Scientist: What stands out on this target is a tryptophan in a loop, followed directly by two phenylalanines. The target is a YokE-like PH domain-containing protein from Leptospira, and a three-helix minibinder sits over that aromatic patch. What are we looking at?

Colleague: A greasy, aromatic surface beside a stretch with two lysines and an aspartate. Both the structures and the effects we discuss are computed by a structure prediction model, and no experiment confirms any of them. These are the two chains.

Target: MQTSDQIKSQIQSLLTNHPEISVDVLFLYVPEFKILHQFLDENETIKGYCIGLLEGKQKKYTAGKWLLVLTKKQIHLLRNPMLGNPTHIPIDFAELQNTSTKLGWFFGQIHLETETETFRLIQIGKKDFQFFLPSLQSYLK

Starting binder: MDIDDYDFDEFTKEDLEELKKEAAGLEDEYGSIEEYKYRLRALRIMLENADKIIKNLGLSEEEAEELIDLITELKKTTKKRLKKLQ

Predicted starting complex, target first:
């Protein structure tokens, strides 16, 4: 199990070309980052992340703001609400059947489909998404 | 769609619908400094090219005013939020 400081270090490395983004500020205002270390294996390397809204058309998981983390191993969807318990959805790359991405004027969208479930993450900040998208595409194809 | 590479002579009705669809999300208090800087640049460029949008889509005077008001209000909101983070 990794420590929260190890997770911070990985995120900081991902943001080398984005010095305007403070990792400390990010961890303060995105509560999912504080618990991310609990769901990553010791050797699981973070390759990217984005934050978006999980659409409520599916009934199994709470709609609202979620963190998506891409690792070499899998996709992690994580929600850490102020009230109630965190929710973690691991999605192995082998489980994905139909995936797509879209870039609008201001936001990105990710569609992830497995045999039994559909996940659509919307309103992903465009700059974060454009930074993240090449990594995502390399693992989804 | 990257705003810096976009040719507004190619602006379509679908592009306008995408803007309107995304407008609700731009009102949420959610974003980094980099995101707000991008939004401001994009909205400024759209406003500077509003005449091309109006012409290409054949917008009525009322529709054109609504478009300009929408972009202007989104720009004000975005600028306020960026200032709050700086």
């Amino acid at each position: 199990m990794q420590t929260s400081d190890q997770i911070k270090s990985q995120i900081q490395s991902l943001l080398t070309n984005h010095p305007e983004i403070s990792v400390d500020v990010l961890f303060l205002y995105v509560p999912e980052f504080k618990i991310l270390h609990q769901f990553l294996d010791e050797n699981e390397t973070i390759k990217g992340y984005c934050i978006g809204l999980l659409e409520g058309k599916q009934k199994k998981y709470t709609a609202g703001k979620w963190l998506l983390v891409l690792t070499k191993k899998q996709i992690h969807l994580l929600r850490n609400p102020m009230l109630g318990n965190p929710t973690h959805i691991p999605i192995d790359f082998a489980e994905l059947q139909n995936t797509s991405t879209k870039l609008g004027w201001f936001f990105g969208q990710i569609h992830l489909e497995t045999e039994t479930e559909t996940f659509r993450l919307i309103q992903i900040g465009k700059k974060d998404f454009q930074f993240f998208l090449p990594s995502l595409q390399s693992y989804l194809k | 769609m990257d705003i810096d590479d976009y040719d507004f002579d190619e602006f379509t009705k679908e592009d306008l619908e995408e803007l309107k669809k995304e407008a609700a999300g731009l009102e949420d208090e959610y974003g980094s400094i980099e995101e707000y800087k991008y939004r401001l640049r994009a909205l400024r460029i759209m406003l500077e090219n509003a005449d091309k949008i109006i012409k290409n889509l054949g917008l009525s005077e009322e529709e054109a005013e609504e478009l300009i008001d929408l972009i202007t209000e989104l720009k004000k909101t975005t600028k306020k939020r960026l200032k709050k983070l700086q």

Scientist: How does the starting binder hold on?

Colleague: The target's patch is Trp105, Phe106 and Phe107. The binder's Met1, Ile3, Tyr6 and Phe11 lie against Trp105, while its Leu26, Leu43 and Met46 cover the phenylalanines. Its Glu22 and Glu35 use their side chains to hydrogen-bond the target's backbone, Glu22 at the aromatic patch and Glu35 at Lys126 to Asp128. Tyr38 lies between those two regions and touches both.

Scientist: Round 1 puts proline in place of Leu26 in helix 1, and tyrosine in place of Glu35 and phenylalanine in place of Met46 in helix 2. What happens?

Colleague: The variant is predicted to bind far more weakly, so the starting design remains the incumbent. Leu26 covers Phe106 and Phe107, Met46 covers Trp105 and Phe106, and Glu35 bonds to the target's backbone. The model finds no dependable placement for the variant, so there are no new contacts to compare. Proline tends to disrupt helices, which may contribute, but three substitutions arrive together and none can be singled out.

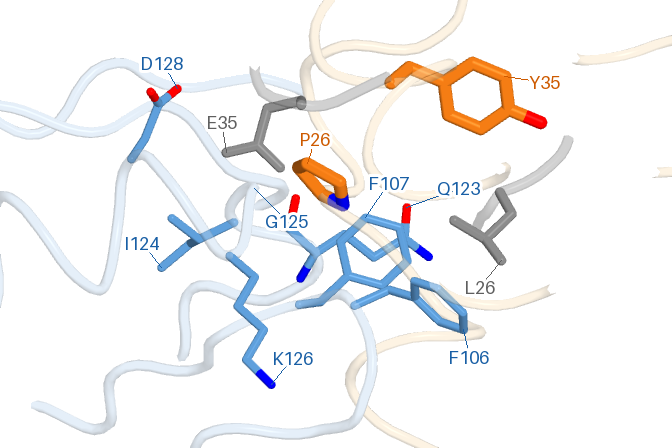
Proline in place of Leu26 and tyrosine in place of Glu35, laid onto the earlier design's pose, with old side chains gray, new ones orange and target residues, including Phe106, Phe107 and Lys126, blue. Throughout, dashed lines are the polar contacts of just the one model drawn; the description keeps to bonds found in a majority of the models.

Scientist: Round 2 has lysine in place of Met1 and leucine in place of Phe11, both in the N-terminal loop, leucine in place of Glu22 in helix 1, and glutamine in place of Glu34 in helix 2.

Colleague: Predicted binding is greatly reduced, and the incumbent stays. Met1 and Phe11 both lie on Trp105, Glu34 rests on the target's Glu20, and Glu22 bonds to the backbone of all three aromatic residues. Leucine cannot make those side-chain hydrogen bonds, a likely part of the loss. The variant's pose is again unreliable, so the shares stay unknown.

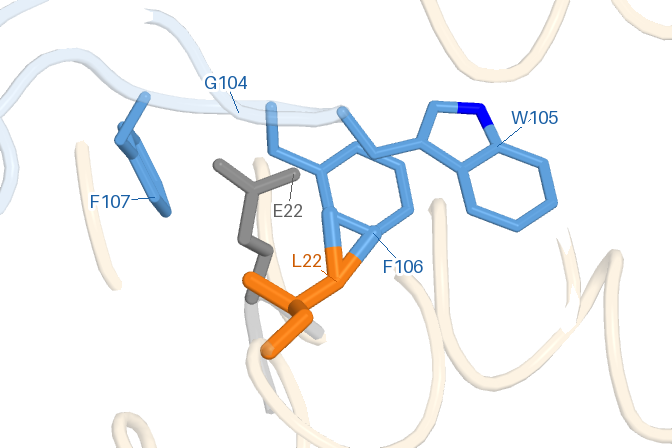
Leucine in place of Glu22, near Gly104, Trp105, Phe106 and Phe107 of the target.

Scientist: In round 3, aspartate replaces Met1, asparagine replaces Asp2, and tyrosine replaces both Gly25, in helix 1, and Glu35. Does that help?

Colleague: No, this combination is expected to reduce affinity, and the incumbent is kept. Tyr35 gains packing on Phe106 and one hydrogen bond to its backbone, but Glu35's bonds to the backbone of Lys126, Lys127 and Asp128 disappear. Asp1 reaches Gln130 instead of lying on Trp105, and Ile3 also leaves Trp105. Tyr25 does gain contact with Gln123. My inference is that the added aromatic contact doesn't repay the lost polar bonds and tryptophan packing.

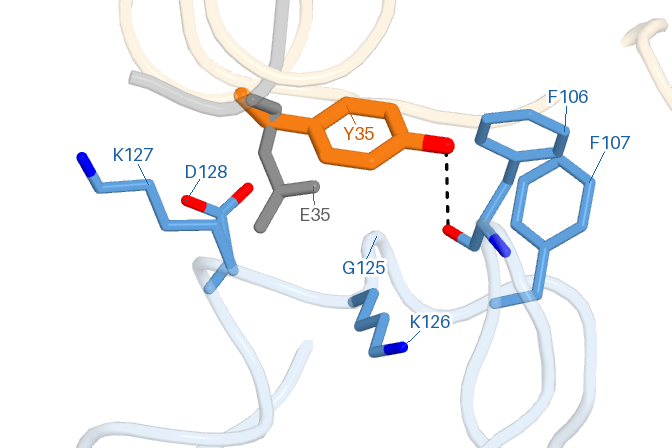
Tyrosine in place of Glu35, with the target's Phe106, Gly125, Lys126, Lys127 and Asp128 among the residues drawn.

Scientist: Round 4 brings methionine in place of Tyr6 in the loop, serine in place of Glu22, glutamine in place of Glu35, and tryptophan in place of Ala42 in helix 2.

Colleague: It is computed to be strongly unfavorable, and the incumbent is unchanged. Tyr6 lies on Trp105, and Ala42 fits against Phe106, where tryptophan is much bulkier. Serine is shorter than Glu22 and uncharged, so it may not reach the same backbone groups. With no trustworthy pose for the variant, that remains a suggestion, and the four effects can't be separated.

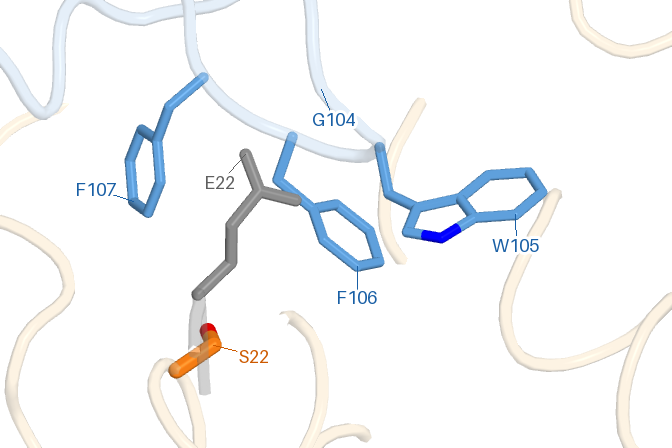
Serine in place of Glu22, laid onto the earlier design's pose, near the target's Gly104, Trp105, Phe106 and Phe107.

Scientist: Round 5 is a single substitution: alanine in place of Gly31, in the loop between helices 1 and 2.

Colleague: Predicted binding is essentially unchanged, so the incumbent carries on. Neither glycine nor alanine makes a lasting contact with the target here, which fits the flat result.

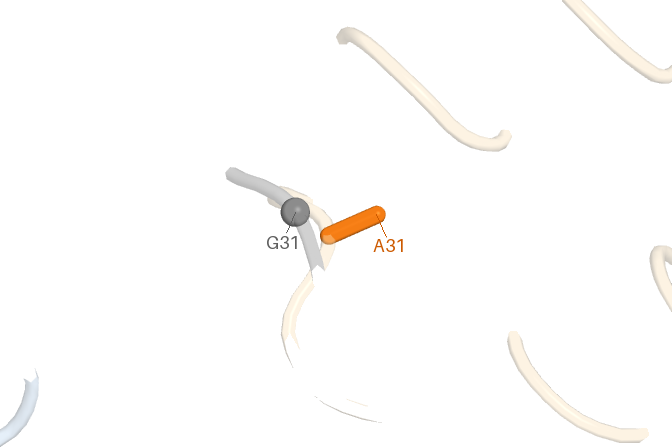
Alanine in place of Gly31, with no target residue close enough to be drawn.

Scientist: For round 6, leucine replaces Ile3, aspartate replaces Glu29 in the loop between the helices, proline replaces Glu34, and aspartate replaces Glu35.

Colleague: This one is predicted to bind more tightly and becomes the new incumbent. Leu3 still lies on Trp105, and Asp29 now touches Phe107. Pro34 covers Glu20 and Ile21 of the target, where Glu34 met only Glu20. Asp35 keeps its bonds to the backbone of Lys126 and Lys127 but loses the one to Asp128. Removing a negative charge beside Glu20 is a plausible help, though the four substitutions share the credit.

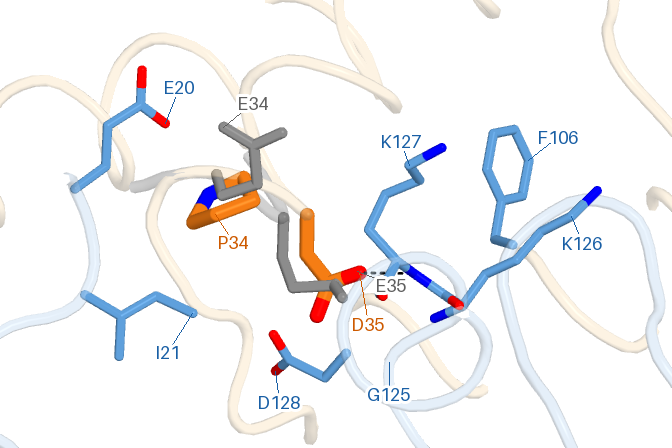
Aspartate in place of Glu35 and proline in place of Glu34, with the target's Glu20, Ile21, Lys126 and Lys127 among the residues drawn.

Scientist: Round 7 tests leucine in place of Tyr38, in helix 2, by itself.

Colleague: The change is predicted to weaken binding greatly, and the incumbent holds. Tyr38 bonds to the backbone of Trp105 and to Lys126, and it packs on Phe106, Lys126 and Lys127. Leu38 keeps only the packing on Lys127. Leucine has no hydroxyl and no aromatic ring, so it likely can't replace either half of tyrosine's role. Here the effect belongs to one residue.

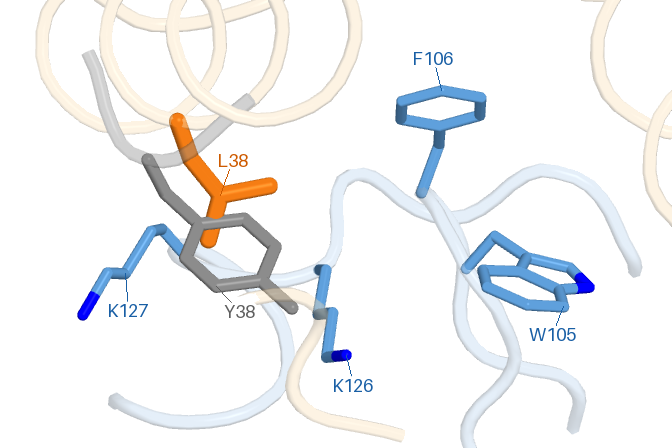
Leucine in place of Tyr38, near the target's Trp105, Phe106, Lys126 and Lys127.

Scientist: Round 8 combines isoleucine in place of Leu3, lysine in place of Tyr30 in the loop between the helices, aspartate in place of Pro34, and alanine in place of Arg39 in helix 2.

Colleague: Predicted binding falls sharply, so the incumbent is retained. Ile3 still meets Trp105, Lys30 still meets Lys65 as Tyr30 did, and Ala39 still touches Phe106. Asp34 gains a salt bridge with Lys127 but gives up Glu20 and Ile21. Asp29 loses Phe107, and Ser32 loses its bond to Asp128. Placing a negative charge near Glu20 again may be costly, but the contacts don't fully account for so large a drop.

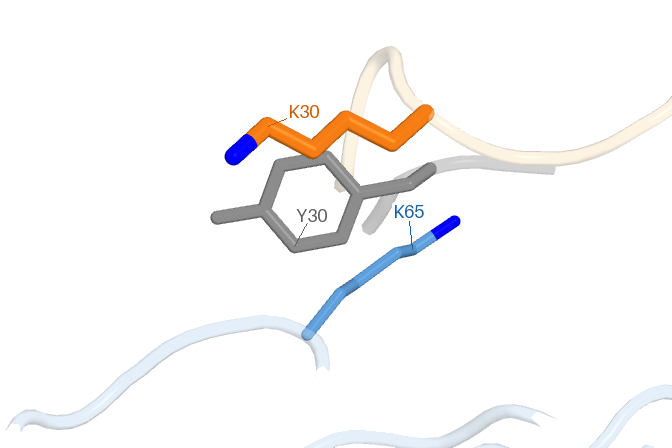
Lysine in place of Tyr30, with the old binder laid onto the new pose and the target's Lys65 drawn.

Scientist: Round 9 returns to alanine in place of Gly31, now in the changed background. Same answer as before?

Colleague: Not this time: it is computed to be favorable, and the variant becomes the incumbent. Ala31 still touches nothing on the target. Its neighbor Tyr30 moves from Lys65 to the target's Leu26, Tyr29 and Val30, while Asp29 loses Phe107. Tyrosine's ring suits that greasier spot, which may help. Still, the same substitution is neutral in round 5, so its value seems to depend on the surrounding sequence.

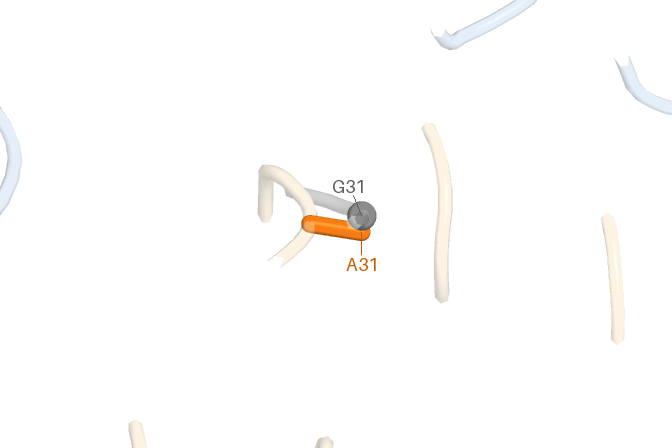
Alanine in place of Gly31 in the newer background, with no target residue close enough to be drawn.

Scientist: In round 10, glutamate replaces Asp2 in the N-terminal loop.

Colleague: There is no meaningful change in predicted affinity, and the incumbent stays. Asp2 has no steady contact, whereas Glu2 forms a salt bridge with Lys127. The charges match well, but a bridge at an exposed edge may add little.

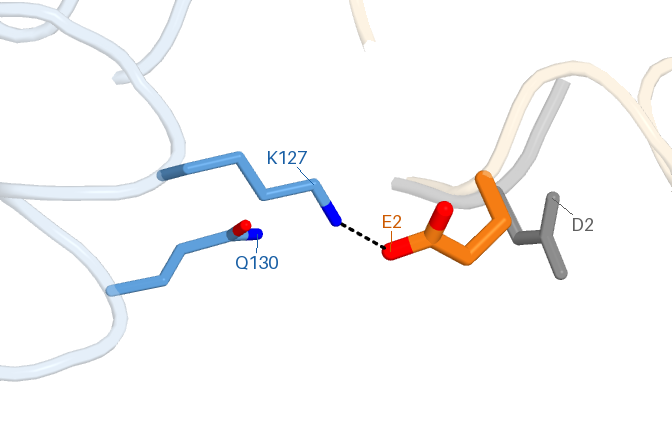
Glutamate in place of Asp2, near the target's Lys127 and Gln130.

Scientist: Round 11 goes back to position 38, with serine in place of Tyr38.

Colleague: Serine is predicted to bind more weakly, and the incumbent keeps Tyr38. The bonds to Trp105's backbone and to Lys126 vanish, along with the packing on Phe106. Ser38 only grazes Lys127. Serine does have a hydroxyl, so polarity alone seems insufficient; the likely lack is tyrosine's size and ring. Nearby, Arg39 also loses Phe107.

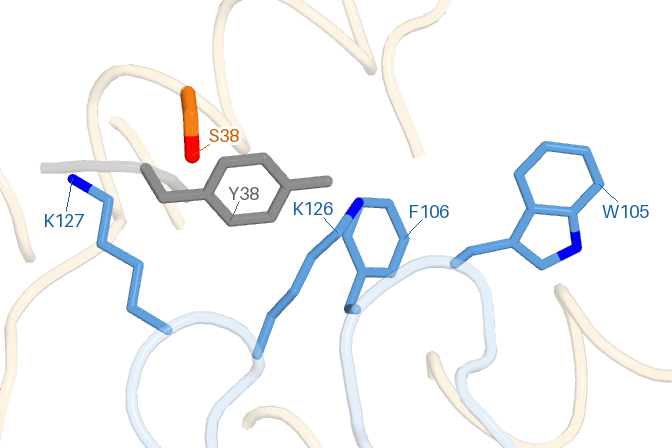
Serine in place of Tyr38, near the target's Trp105, Phe106, Lys126 and Lys127.

Scientist: Round 12 places alanine in place of Gly25, in helix 1.

Colleague: Predicted binding is about the same, so the incumbent remains. Ala25 packs on Phe107 and Gln123, which Gly25 only brushes. Meanwhile Glu22 loses its bond to Phe107's backbone and Ala42 leaves Phe106. Those small gains and losses may cancel.

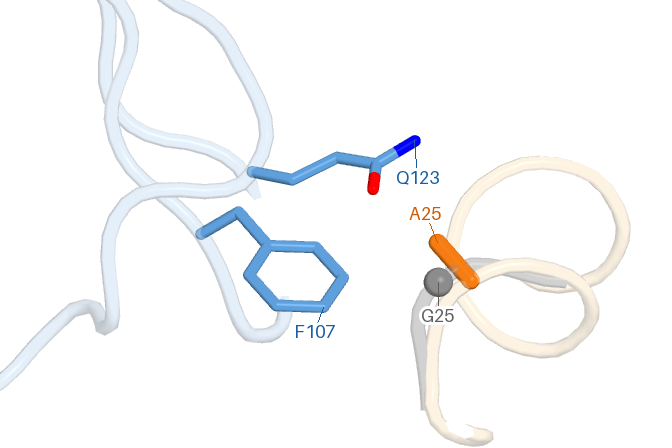
Alanine in place of Gly25, near the target's Phe107 and Gln123.

Scientist: And round 13, with lysine in place of Tyr30 alone?

Colleague: It makes no real difference to predicted binding, and the incumbent stands. Tyr30 lies on the target's Leu26, Tyr29 and Val30; Lys30 leaves them and comes only loosely near Lys65. Asp29 gains a salt bridge with Lys65, perhaps offsetting the loss. This loop position appears tolerant.

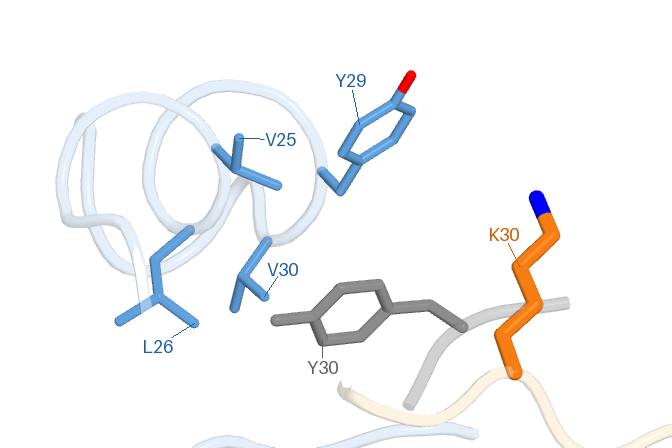
Lysine in place of Tyr30, near the target's Val25, Leu26, Tyr29 and Val30.

Scientist: Round 14 has asparagine in place of Asp15 in helix 1, glutamate in place of Asp35, and lysine in place of Arg39.

Colleague: This set is expected to reduce affinity by a wide margin, leaving the incumbent in place. Glu35 keeps the bonds to the backbone of Lys126, Lys127 and Asp128, so that region looks intact. Asn15 still packs on Trp105, but its own backbone no longer bonds there. Glu22 also loses its bond to Trp105, and Lys39 touches Phe106 but not Phe107. The weaker hold on Trp105 is a reasonable suspect, with no single substitution isolated.

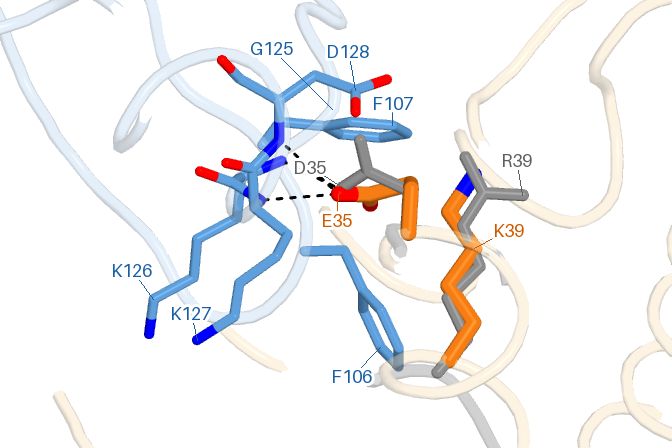
Glutamate in place of Asp35 and lysine in place of Arg39, with the target's Phe106, Phe107, Lys126 and Lys127 among the residues drawn.

Scientist: Round 15 joins phenylalanine in place of Leu19 in helix 1, alanine in place of Gly25, and phenylalanine in place of Leu43 in helix 2.

Colleague: Predicted binding is improved, and this variant is the new incumbent. Phe19 and Phe43 both pack on Phe106, just as the leucines do, and Ala25 packs on Phe107 and Gln123. Asp2 gains salt bridges with Lys126 and Lys127, and Leu3 reaches Phe106 as well as Trp105. Larger aromatic side chains plausibly suit Phe106. Ala25 is neutral alone in round 12, which points toward the phenylalanines or the combination, without proving either.

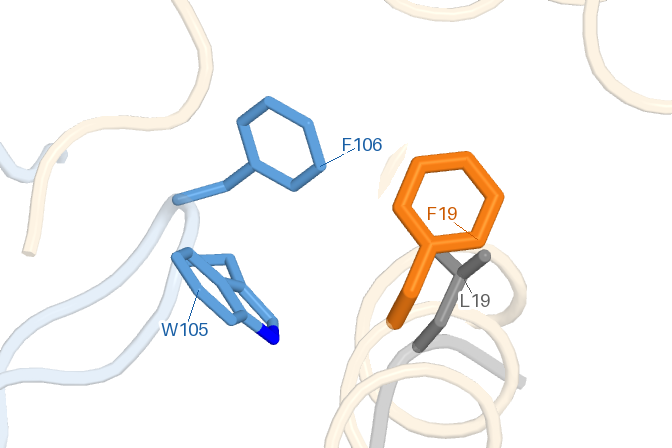
Phenylalanine in place of Leu19, near the target's Trp105 and Phe106.

Scientist: Round 16 asks about glutamate in place of Asp29, in the loop.

Colleague: Predicted affinity stays level, so the incumbent is not replaced. Glu29 gives up Asp29's packing on Phe107, while Glu22 regains a bond to that residue's backbone. The two shifts may balance.

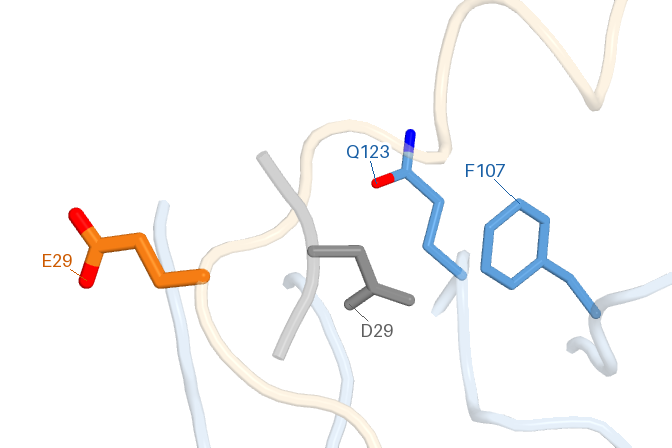
Glutamate in place of Asp29, near the target's Phe107 and Gln123.

Scientist: Round 17 includes tyrosine in place of Leu3, valine in place of Pro34, glutamine in place of Asp35, and arginine in place of Lys37 in helix 2.

Colleague: It is computed to be highly unfavorable, and the incumbent survives. Leu3 packs on Trp105 and Phe106, Pro34 on Glu20 and Ile21, and Asp35 bonds to the backbone from Lys126 to Asp128; Lys37 hardly meets the target. Glutamine lacks aspartate's negative charge, which may matter beside two lysines. The variant has no reliable pose, so its contacts can't settle the cause.

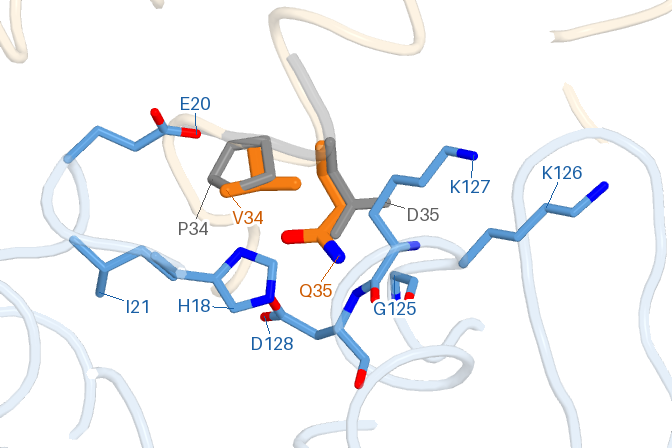
Glutamine in place of Asp35 and valine in place of Pro34, laid onto the earlier design's pose, with the target's Glu20, Ile21, Lys126 and Lys127 among the residues drawn.

Scientist: Round 18 sets phenylalanine in place of Leu3, glutamate in place of Asp15, alanine in place of Leu26, and glutamate in place of Asp29.

Colleague: The variant is predicted to bind more weakly, and the incumbent is kept. Phe3 still covers Trp105 and Phe106. Glu15 packs on Trp105 but loses the backbone bond, Ala26 loses Phe106, and Asp2's salt bridges to both lysines disappear. Alanine's smaller greasy surface probably costs something at position 26. Glu29 is neutral alone, so it is a less likely culprit.

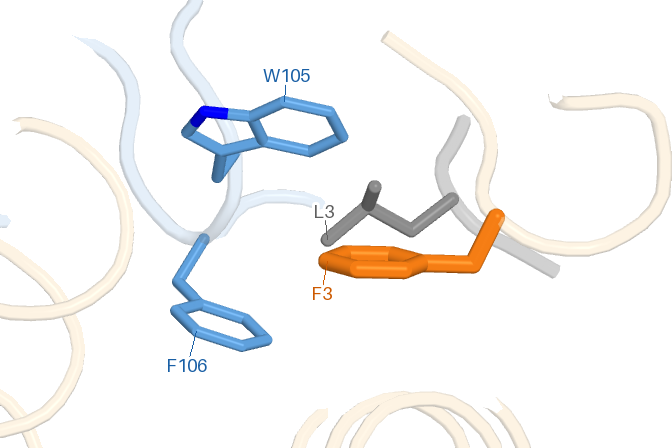
Phenylalanine in place of Leu3, near the target's Trp105 and Phe106.

Scientist: Which design comes out on top, then?

Colleague: The round 15 variant, predicted to bind far more tightly than the starting binder. It carries Leu3, Phe19, Ala25, Asp29, Ala31, Pro34, Asp35 and Phe43.

Final binder: MDLDDYDFDEFTKEDLEEFKKEAAALEDDYASIPDYKYRLRAFRIMLENADKIIKNLGLSEEEAEELIDLITELKKTTKKRLKKLQ

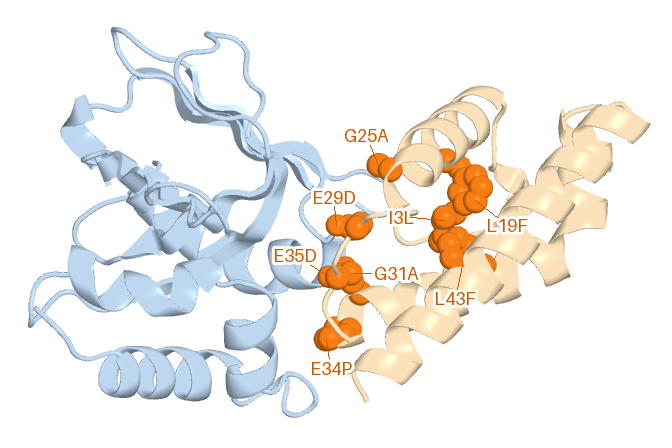
The whole final complex, with the target pale blue, the binder pale orange, and the side chains that differ from the start shown as orange spheres.

Scientist: What does this target want from a binder?

Colleague: The predictions favor a greasy cover over Trp105, Phe106 and Phe107, with polar groups placed to bond the backbone around it. The clearest position is 38: tyrosine, with both ring and hydroxyl, since leucine and serine each lose alone. Leucine at 3 and 26 and phenylalanine at 19 and 43 fit the patch, though those come from combined substitutions.

Scientist: And the charged positions?

Colleague: An acidic side chain at 35 suits the backbone near Lys126 and Lys127. Aspartate and glutamate both make those bonds, while tyrosine and glutamine appear only in losing sets. Glutamate at 22 looks similarly valuable, with leucine and serine tried only in losing company. At 34, proline beside Glu20 and Ile21 belongs to a winning set; glutamine, aspartate and valine sit in losing ones.

Scientist: Where is there freedom, and what should be avoided?

Colleague: Positions 2 and 29 accept either acid, and 30 accepts tyrosine or lysine, with little predicted effect alone. Alanine at 25 is neutral alone, and at 31 it is neutral or helpful depending on background. The predictions advise against trimming Tyr38, and more tentatively against giving up the acids at 22 and 35, shrinking or kinking at Leu26, or disturbing Asp15 beside Trp105. A new contact by itself is a poor guide: Glu2 gains a salt bridge, yet predicted binding doesn't move.